Scientist: The target is an Hpt domain-containing protein from Spirochaetia, and the site spans helices, strands and adjoining loops. The binder is a nanobody, numbered sequentially rather than by an antibody scheme.

Target: MVPRALPSSSSMKVEISKDLEDLIPGYLDGIRKTVNDYKDFLSRDDWENLRVHGHRMKGSGGGYGFHFLTEKGKQIEDAAKEKDGDSIKAAITELDEYLGTLEIEFVDSEDW

Starting binder: QVQLVESGGGVVQPGRSLRLSCAASGFTSGPSIMGWYRQAPGKQRELVASIYDGSDLIQYADSVKGRFTISRDNSKNTMYLQMNSLKPEDTAVYYCAKFILVSQRLVNAVWGQGTQVTVSS

The predicted pose of the binder on its target:
């Protein structure tokens, strides 16, 4: 599967429910740390930690509204199972670029 | 419909501990985030701790790290906040909240009524 390309013409704008506003800074700080940890895990062929942290990113990305993180978490989790370091390295590169260009717009949630 | 009920608040001396409970009634499908917020007199409500149902991802406010522990008991549909080494600045009304993640922009937020925690000598 070919990695999904980043949007080409502007910063990554992601719309997130305002109800989650207080949670997002801590989440993204954790994600930035995780991406740096991927580099270390890959350099040591630590496939299990790549799988575990990829799984966590996959699960939490969708929950917080960051679908790109879900896609890359899945890519890293699946690649770790196959010991495909090239796919993981590509995902890390894309994650660094995404996080460097990310802009968040908090929008109102509908009442239920 | 989900309802949340907090309990466990009270008046304690500095350095002591309290355990808050948040009992949820009702069922939801899909991912959710649960959290504890607090609001001191004259201040805005602030996040204290949160836990994401799908991956046990936990966050804490810097002011409570190392002192507070969030946990869940899914068999009792209850979230807890263990508050150790309490300080006067922890005095606030504590609220539990559940954010039911319907879609990226569509969140159903449920709040409890709050429980008072007072830390004073």
């Amino acid at each position: 599967m070919v990695p999904r390309a980043l949007p080409s013409s502007s910063s990554m704008k992601v719309e997130i429910s305002k109800d989650l506003e207080d949670l997002i800074p801590g989440y993204l700080d954790g994600i930035r740390k995780t991406v740096n940890d991927y580099k270390d895990f890959l350099s040591r062929d630590d496939w299990e930690n790549l799988r575990v942290h990829g799984h966590r990113m996959k699960g939490s990305g969708g929950g917080y509204g960051f679908h790109f993180l879900t896609e890359k978490g899945k890519q890293i989790e699946d690649a770790a199972k196959e010991k495909d370091g090239d796919s993981i390295k590509a995902a890390i590169t894309e994650l660094d670029e995404y996080l460097g260009t990310l802009e968040i717009e908090f929008v109102d949630s509908e009442d239920w | 419909q989900v309802q949340l009920v907090e309990s466990g608040g009270g008046v304690v001396q500095p350095g002591r501990s309290l355990r808050l409970s948040c009992a949820a009634s009702g069922f939801t499908s899909g991912p959710s985030i649960m959290g504890w917020y607090r609001q001191a007199p004259g201040k805005q409500r602030e996040l204290v701790a949160s836990i994401y149902d799908g991956s046990d991802l936990i966050q804490y406010a810097d002011s409570v790290k190392g002192r507070f522990t969030i946990s869940r008991d899914n068999s009792k549909n209850t979230m807890y906040l263990q508050m150790n080494s309490l300080k006067p600045e922890d005095t606030a009304v504590y609220y539990c909240a559940k954010f039911i993640l319907v879609s990226q922009r569509l969140v159903n937020a449920v709040w409890g009524q709050g429980t008072q925690v007072t830390v004073s000598s």

How are mutations judged?

Colleague: Every structure and outcome is a computed prediction, not an assay result. Each trial mutates the best binder so far, the parent sequence, and is compared with it.

Scientist: Does the Ser50Leu, Asn108Met variant bind more poorly or more strongly than the parent sequence?

Colleague: More poorly, by prediction. In the parent, Ser50 grazes target Leu23 and Asn108 rests against target Trp112. The variant cannot be placed reliably, so the cause is unclear.

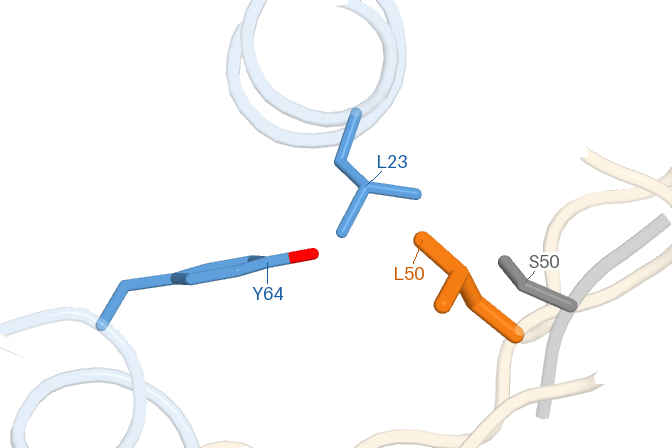
Ser50Leu near target Leu23 and Tyr64, with the old side chain gray, the new one orange and target residues blue. Each close-up shows one of several predicted models, with close polar atoms joined by dashes; a bond that most other predictions lack is treated as absent in the text.

Scientist: Ile33Ser with Gln104Leu: keep or toss?

Colleague: Toss; predicted binding worsens. Ile33 in CDR1 lies against target Leu23 and Tyr64, while Gln104 in CDR3 hydrogen-bonds to target Glu15, Gly65 and His67. Losing hydrophobic bulk or the amide could matter, but the new pose is uncertain.

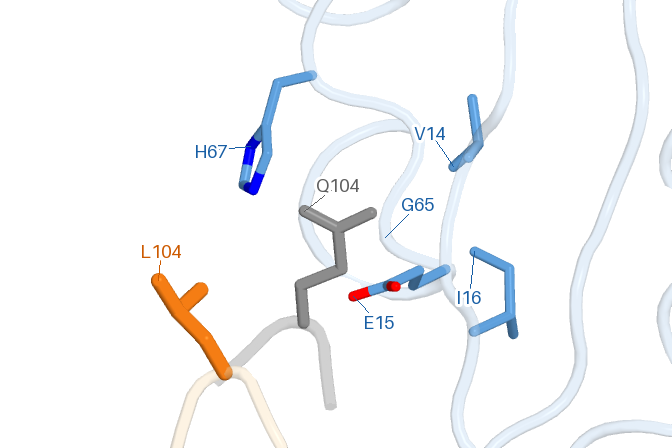
Gln104Leu overlaid on the parent pose, near target Glu15, Gly65 and His67.

Scientist: What's the verdict on Phe99Met with Leu106Ile?

Colleague: Neutral. Predicted binding is about the same, so the parent stays. Phe99 meets target Leu20, and Leu106 meets target Glu110 and Trp112. Both replacements are hydrophobic too, though their contacts are unresolved.

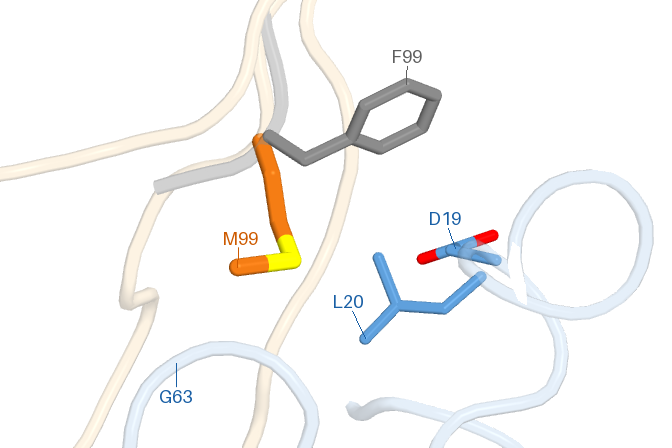
Phe99Met overlaid on the parent pose, near target Asp19, Leu20 and Gly63.

Scientist: Would binding be better or worse after Gln104Asn and Val107Met?

Colleague: Worse, the prediction says. The shorter asparagine may miss glutamine's partners, and methionine may crowd valine's place against target Ser17, Asp19 and Leu20. Without a dependable pose, both are guesses.

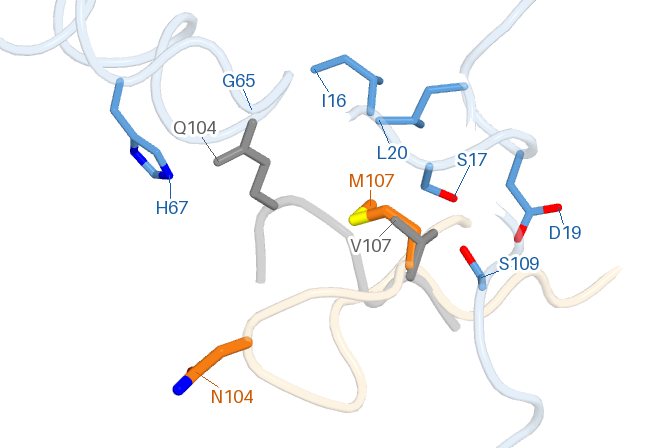
Gln104Asn and Val107Met overlaid on the parent pose, near target Ser17, Leu20 and Gly65.

Scientist: Does Gln104Ser with Ala109Thr weaken or strengthen binding?

Colleague: It strengthens predicted binding, and both mutations carry forward. Ser104 gives up glutamine's hydrogen bonds, but Thr109 gains one to target Asp19, which alanine hardly reaches. The backbone of binder Val107 also bonds to target Ser109. These gains may outweigh the loss.

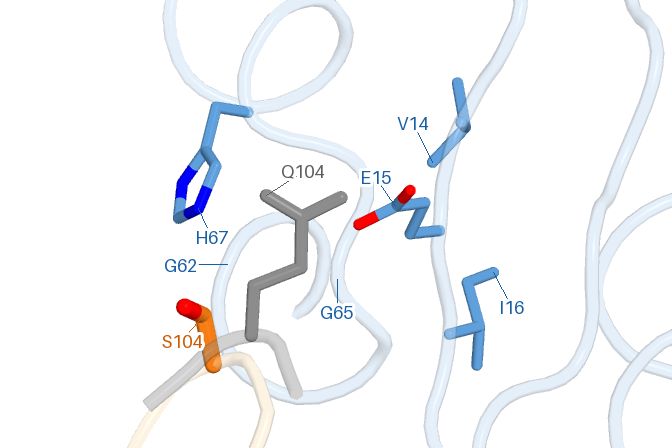
Gln104Ser near target Glu15, Gly65 and His67.

Scientist: Keep or toss Ser104Ile with Thr109Val?

Colleague: Toss; modelled binding is far worse. Ile104 adds contacts with target Ile16, Ser17 and Tyr64, but binder Leu101 leaves target Gly63. Val109 still touches target Asp19 without a hydroxyl to bond with it, plausibly a poor trade beside a carboxylate.

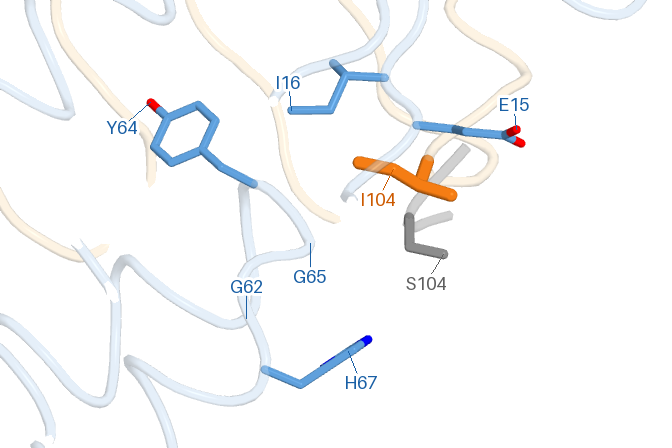
Ser104Ile near target Ile16, Tyr64 and Gly65.

Scientist: Your verdict on Ser55Phe with Val107Ala?

Colleague: Unfavorable, with weaker predicted binding. Phe55 gains contact with target Arg56 and Gly59. Ala107, however, retains only target Leu20, losing Ser17, Asp19 and the bond to Ser109, so it may be too small.

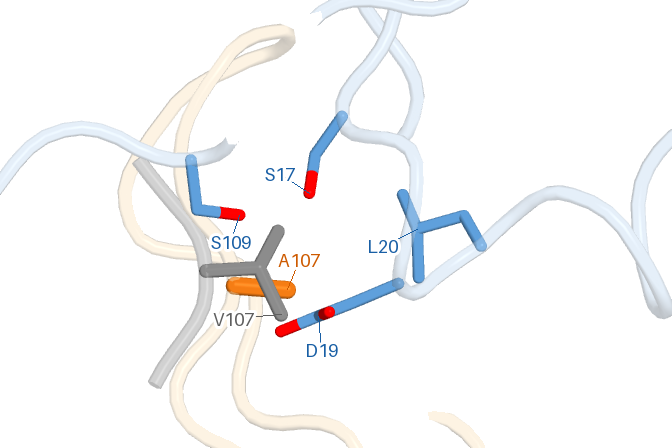
Val107Ala near target Ser17, Asp19, Leu20 and Ser109.

Scientist: Better or worse after Phe99Leu and Arg105Trp?

Colleague: Worse, as modelled. Leu99 only skims target Asp19, Leu20 and Leu23, which phenylalanine covers. Trp105 trades a salt bridge with target Glu15 for contact with Trp112. Either loss could be responsible.

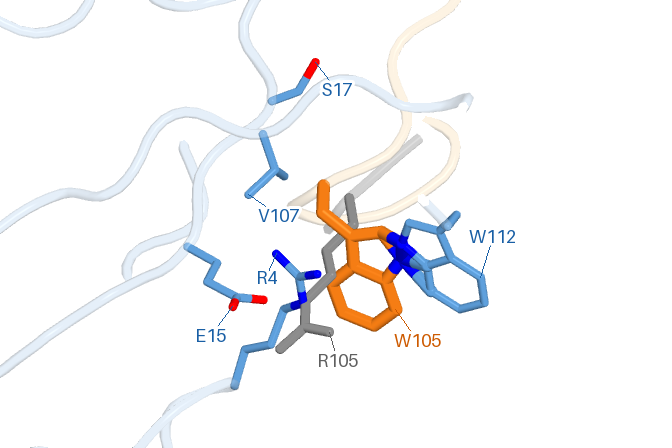
Arg105Trp near target Glu15 and Trp112.

Scientist: Does the Leu57Tyr variant bind less or more tightly than the parent sequence?

Colleague: More tightly, by prediction, and it becomes the parent. In CDR2, Leu57 touches only target Tyr27, whereas tyrosine also reaches Ser60 and Tyr64. The larger ring probably spans this partly aromatic helical surface better.

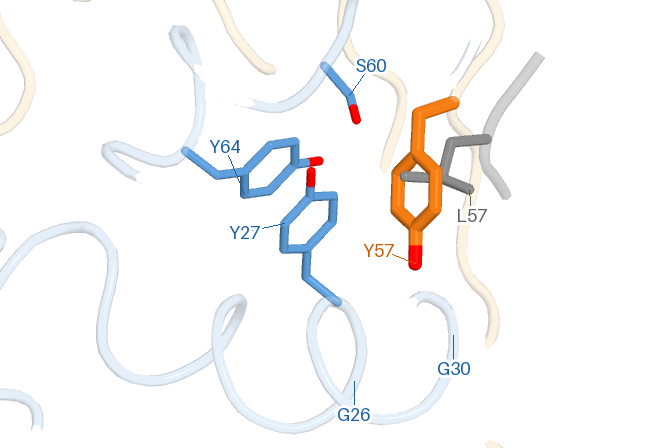
Leu57Tyr near target Tyr27, Ser60 and Tyr64.

Scientist: Tyr57Arg with Leu106Val: keep or toss?

Colleague: Toss; expected binding falls sharply. Arg57 keeps target Tyr27 but loses Ser60 and Tyr64, while Val106 retains leucine's partners. That suggests the missing ring matters, although the two mutations are not separated.

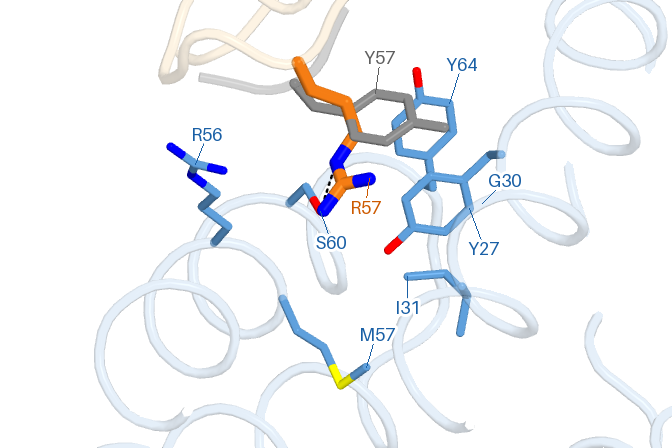
Tyr57Arg near target Tyr27, Arg56, Ser60 and Tyr64.

Scientist: What's the verdict on Tyr52Thr with Val102Arg?

Colleague: Favorable: predicted binding improves, and both stay. Thr52 keeps target Tyr64 while releasing Ser60 and Gly63, and binder Pro31 and Ile33 now reach that glycine, perhaps because there is more room. Arg102 lies against target Trp112, whereas valine has no steady partner.

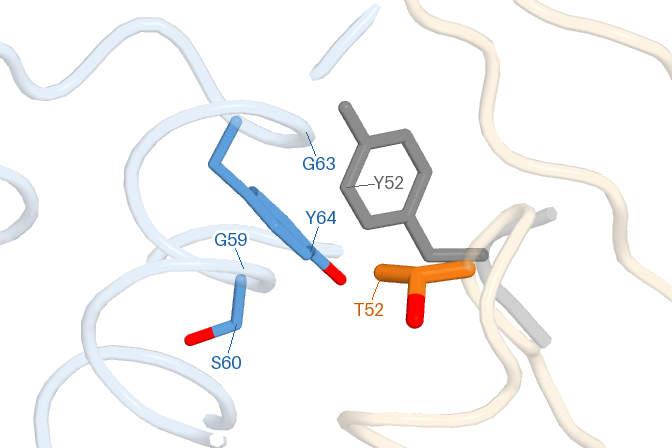
Tyr52Thr near target Ser60, Gly63 and Tyr64.

Scientist: Would binding be better or worse after Arg102Trp and Asn108Phe?

Colleague: Worse, in the prediction. Arg102 and Asn108 both touch target Trp112, and neither replacement holds any lasting target contact. An aromatic residue on the target does not guarantee that added rings will stack on it.

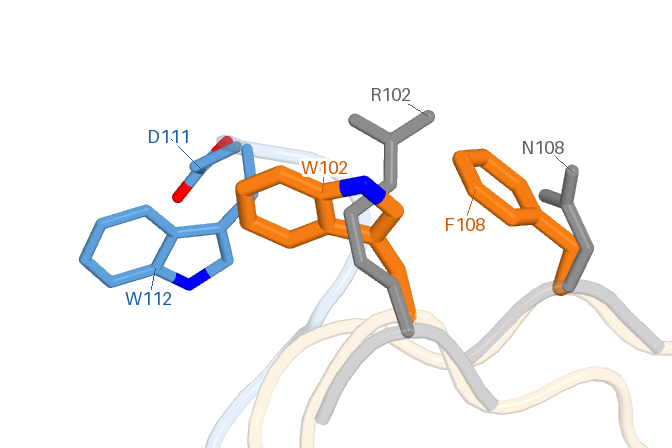
Asn108Phe and Arg102Trp near target Asp111 and Trp112.

Scientist: Is the Ser104Gln, Leu106Lys variant a poorer or stronger binder than the parent sequence?

Colleague: Far stronger, as computed, and both mutations carry forward. Serine bonds to the backbone at target Glu15 and Ser17. The restored glutamine keeps the Ser17 bond, nestles against target Ile16, Gly65 and Phe66, and bonds to the backbone of Tyr64 and Gly65.

Lys106 settles against target Glu110 and Trp112, which leucine by now only brushes, and its charge may suit that acidic tail. Binder Arg105 and Asn108 gain hydrogen bonds there too. The credit belongs to the pair.

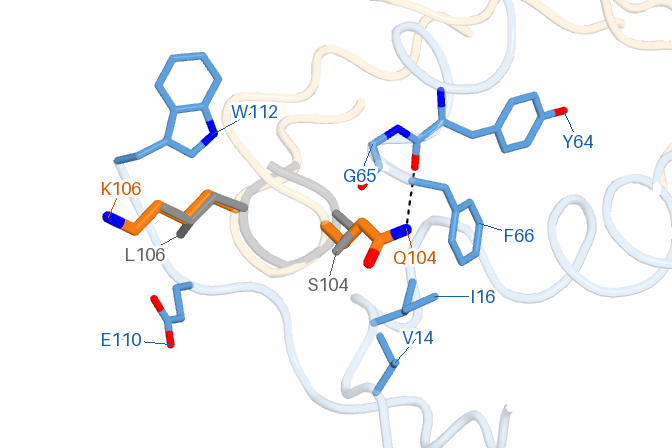
Ser104Gln and Leu106Lys near target Ile16, Gly65, Phe66, Glu110 and Trp112.

Scientist: Keep or toss Gln59Tyr with Gln104Ala?

Colleague: Toss; predicted binding is much weaker. Tyr59 stays against target Gly26 but loses hydrogen bonds to Leu23 and Tyr64. Ala104 keeps target Ile16 and Ser17 but loses Tyr64, Gly65 and Phe66. Removing two amides that bond to target backbone is a likely cost.

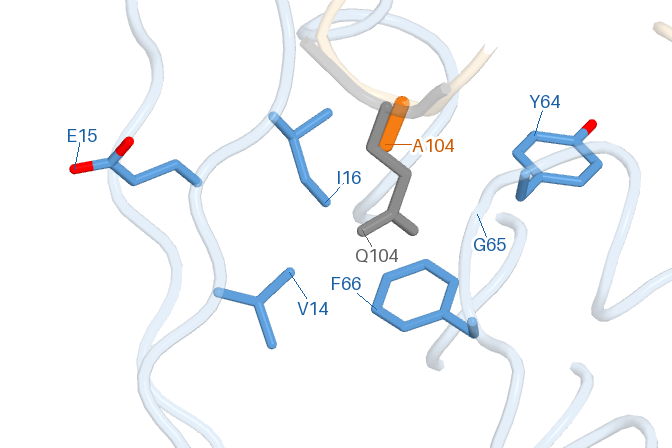
Gln104Ala near target Ile16, Tyr64, Gly65 and Phe66.

Scientist: And the verdict on Arg102Val?

Colleague: Unfavorable, with far weaker modelled binding. Valine loses arginine's contact with target Trp112, and binder Ile100 loses that tryptophan too, among other shifts. This single mutation isolates arginine's value, possibly that of a long, cationic side chain against an aromatic ring.

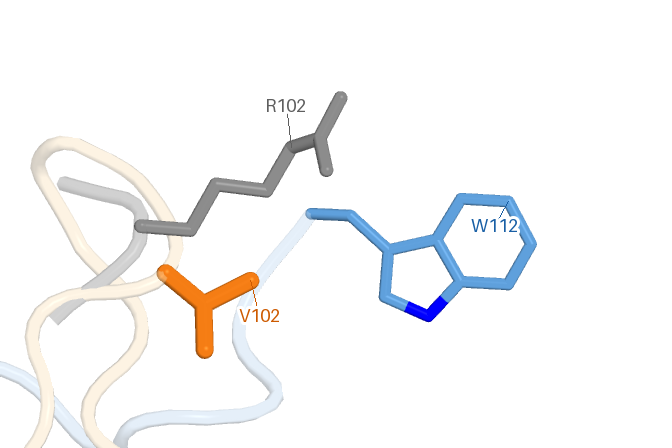
Arg102Val near target Trp112.

Scientist: Better or worse after Asp56Asn and Tyr57Ile?

Colleague: Worse, by prediction. Binder Asp56 touches target Arg56 and Gly59 and bonds to the Ser60 backbone, while asparagine merely grazes the arginine. Ile57 keeps target Ser60 but loses Tyr27 and a bond to the Gly26 backbone. The lost charge, the lost ring or both may count.

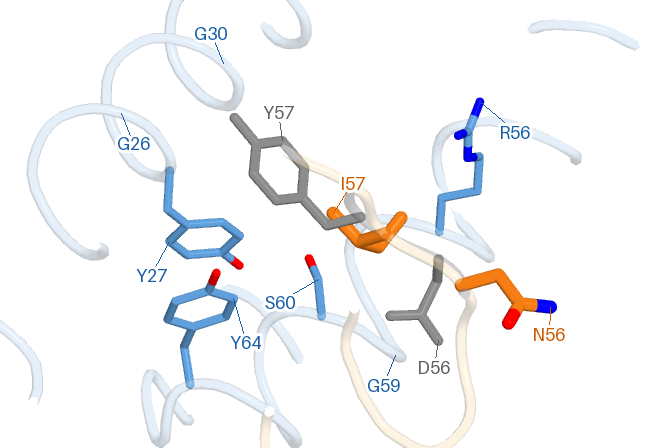
Tyr57Ile and Asp56Asn near target Gly26, Tyr27, Arg56 and Ser60.

Scientist: Which design is best overall?

Colleague: The one carrying Tyr52Thr, Leu57Tyr, Val102Arg, Leu106Lys and Ala109Thr, with Gln104 as at the start. It is predicted to bind far better than the starting binder, and its interface is confidently modelled.

Its sequence: QVQLVESGGGVVQPGRSLRLSCAASGFTSGPSIMGWYRQAPGKQRELVASITDGSDYIQYADSVKGRFTISRDNSKNTMYLQMNSLKPEDTAVYYCAKFILRSQRKVNTVWGQGTQVTVSS

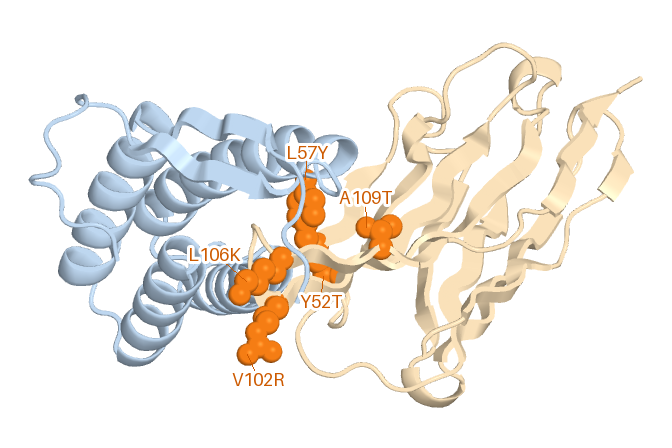
The whole final complex, with the target pale blue, the binder pale orange and side chains that differ from the start as orange spheres.

Scientist: So what does this target want from a binder?

Colleague: On the helices, the predictions favor an aromatic Tyr57 against target Tyr27 and Ser60, flanked by hydrogen-bonding Asp56 and Gln59 on the binder. Hydrophobic binder residues Ile33, Leu47, Phe99, Leu101 and Val107 cover the patch around target Leu20, Leu23 and Tyr64.

Elsewhere in CDR3 they favor polar side chains: Gln104 reaching target backbone, a Thr109 hydroxyl for target Asp19, and Asn108 for target Trp112. Long, positive Arg102, Arg105 and Lys106 between them meet target Glu15, Glu110 and Trp112. Only Tyr57 and Arg102 have support from single mutations.

The predictions argue against valine at 102 and, less certainly because the mutations come in pairs, against removing the ring at 57, adding aromatics at 102, 105 or 108, shrinking 107, or making 104 or 109 nonpolar.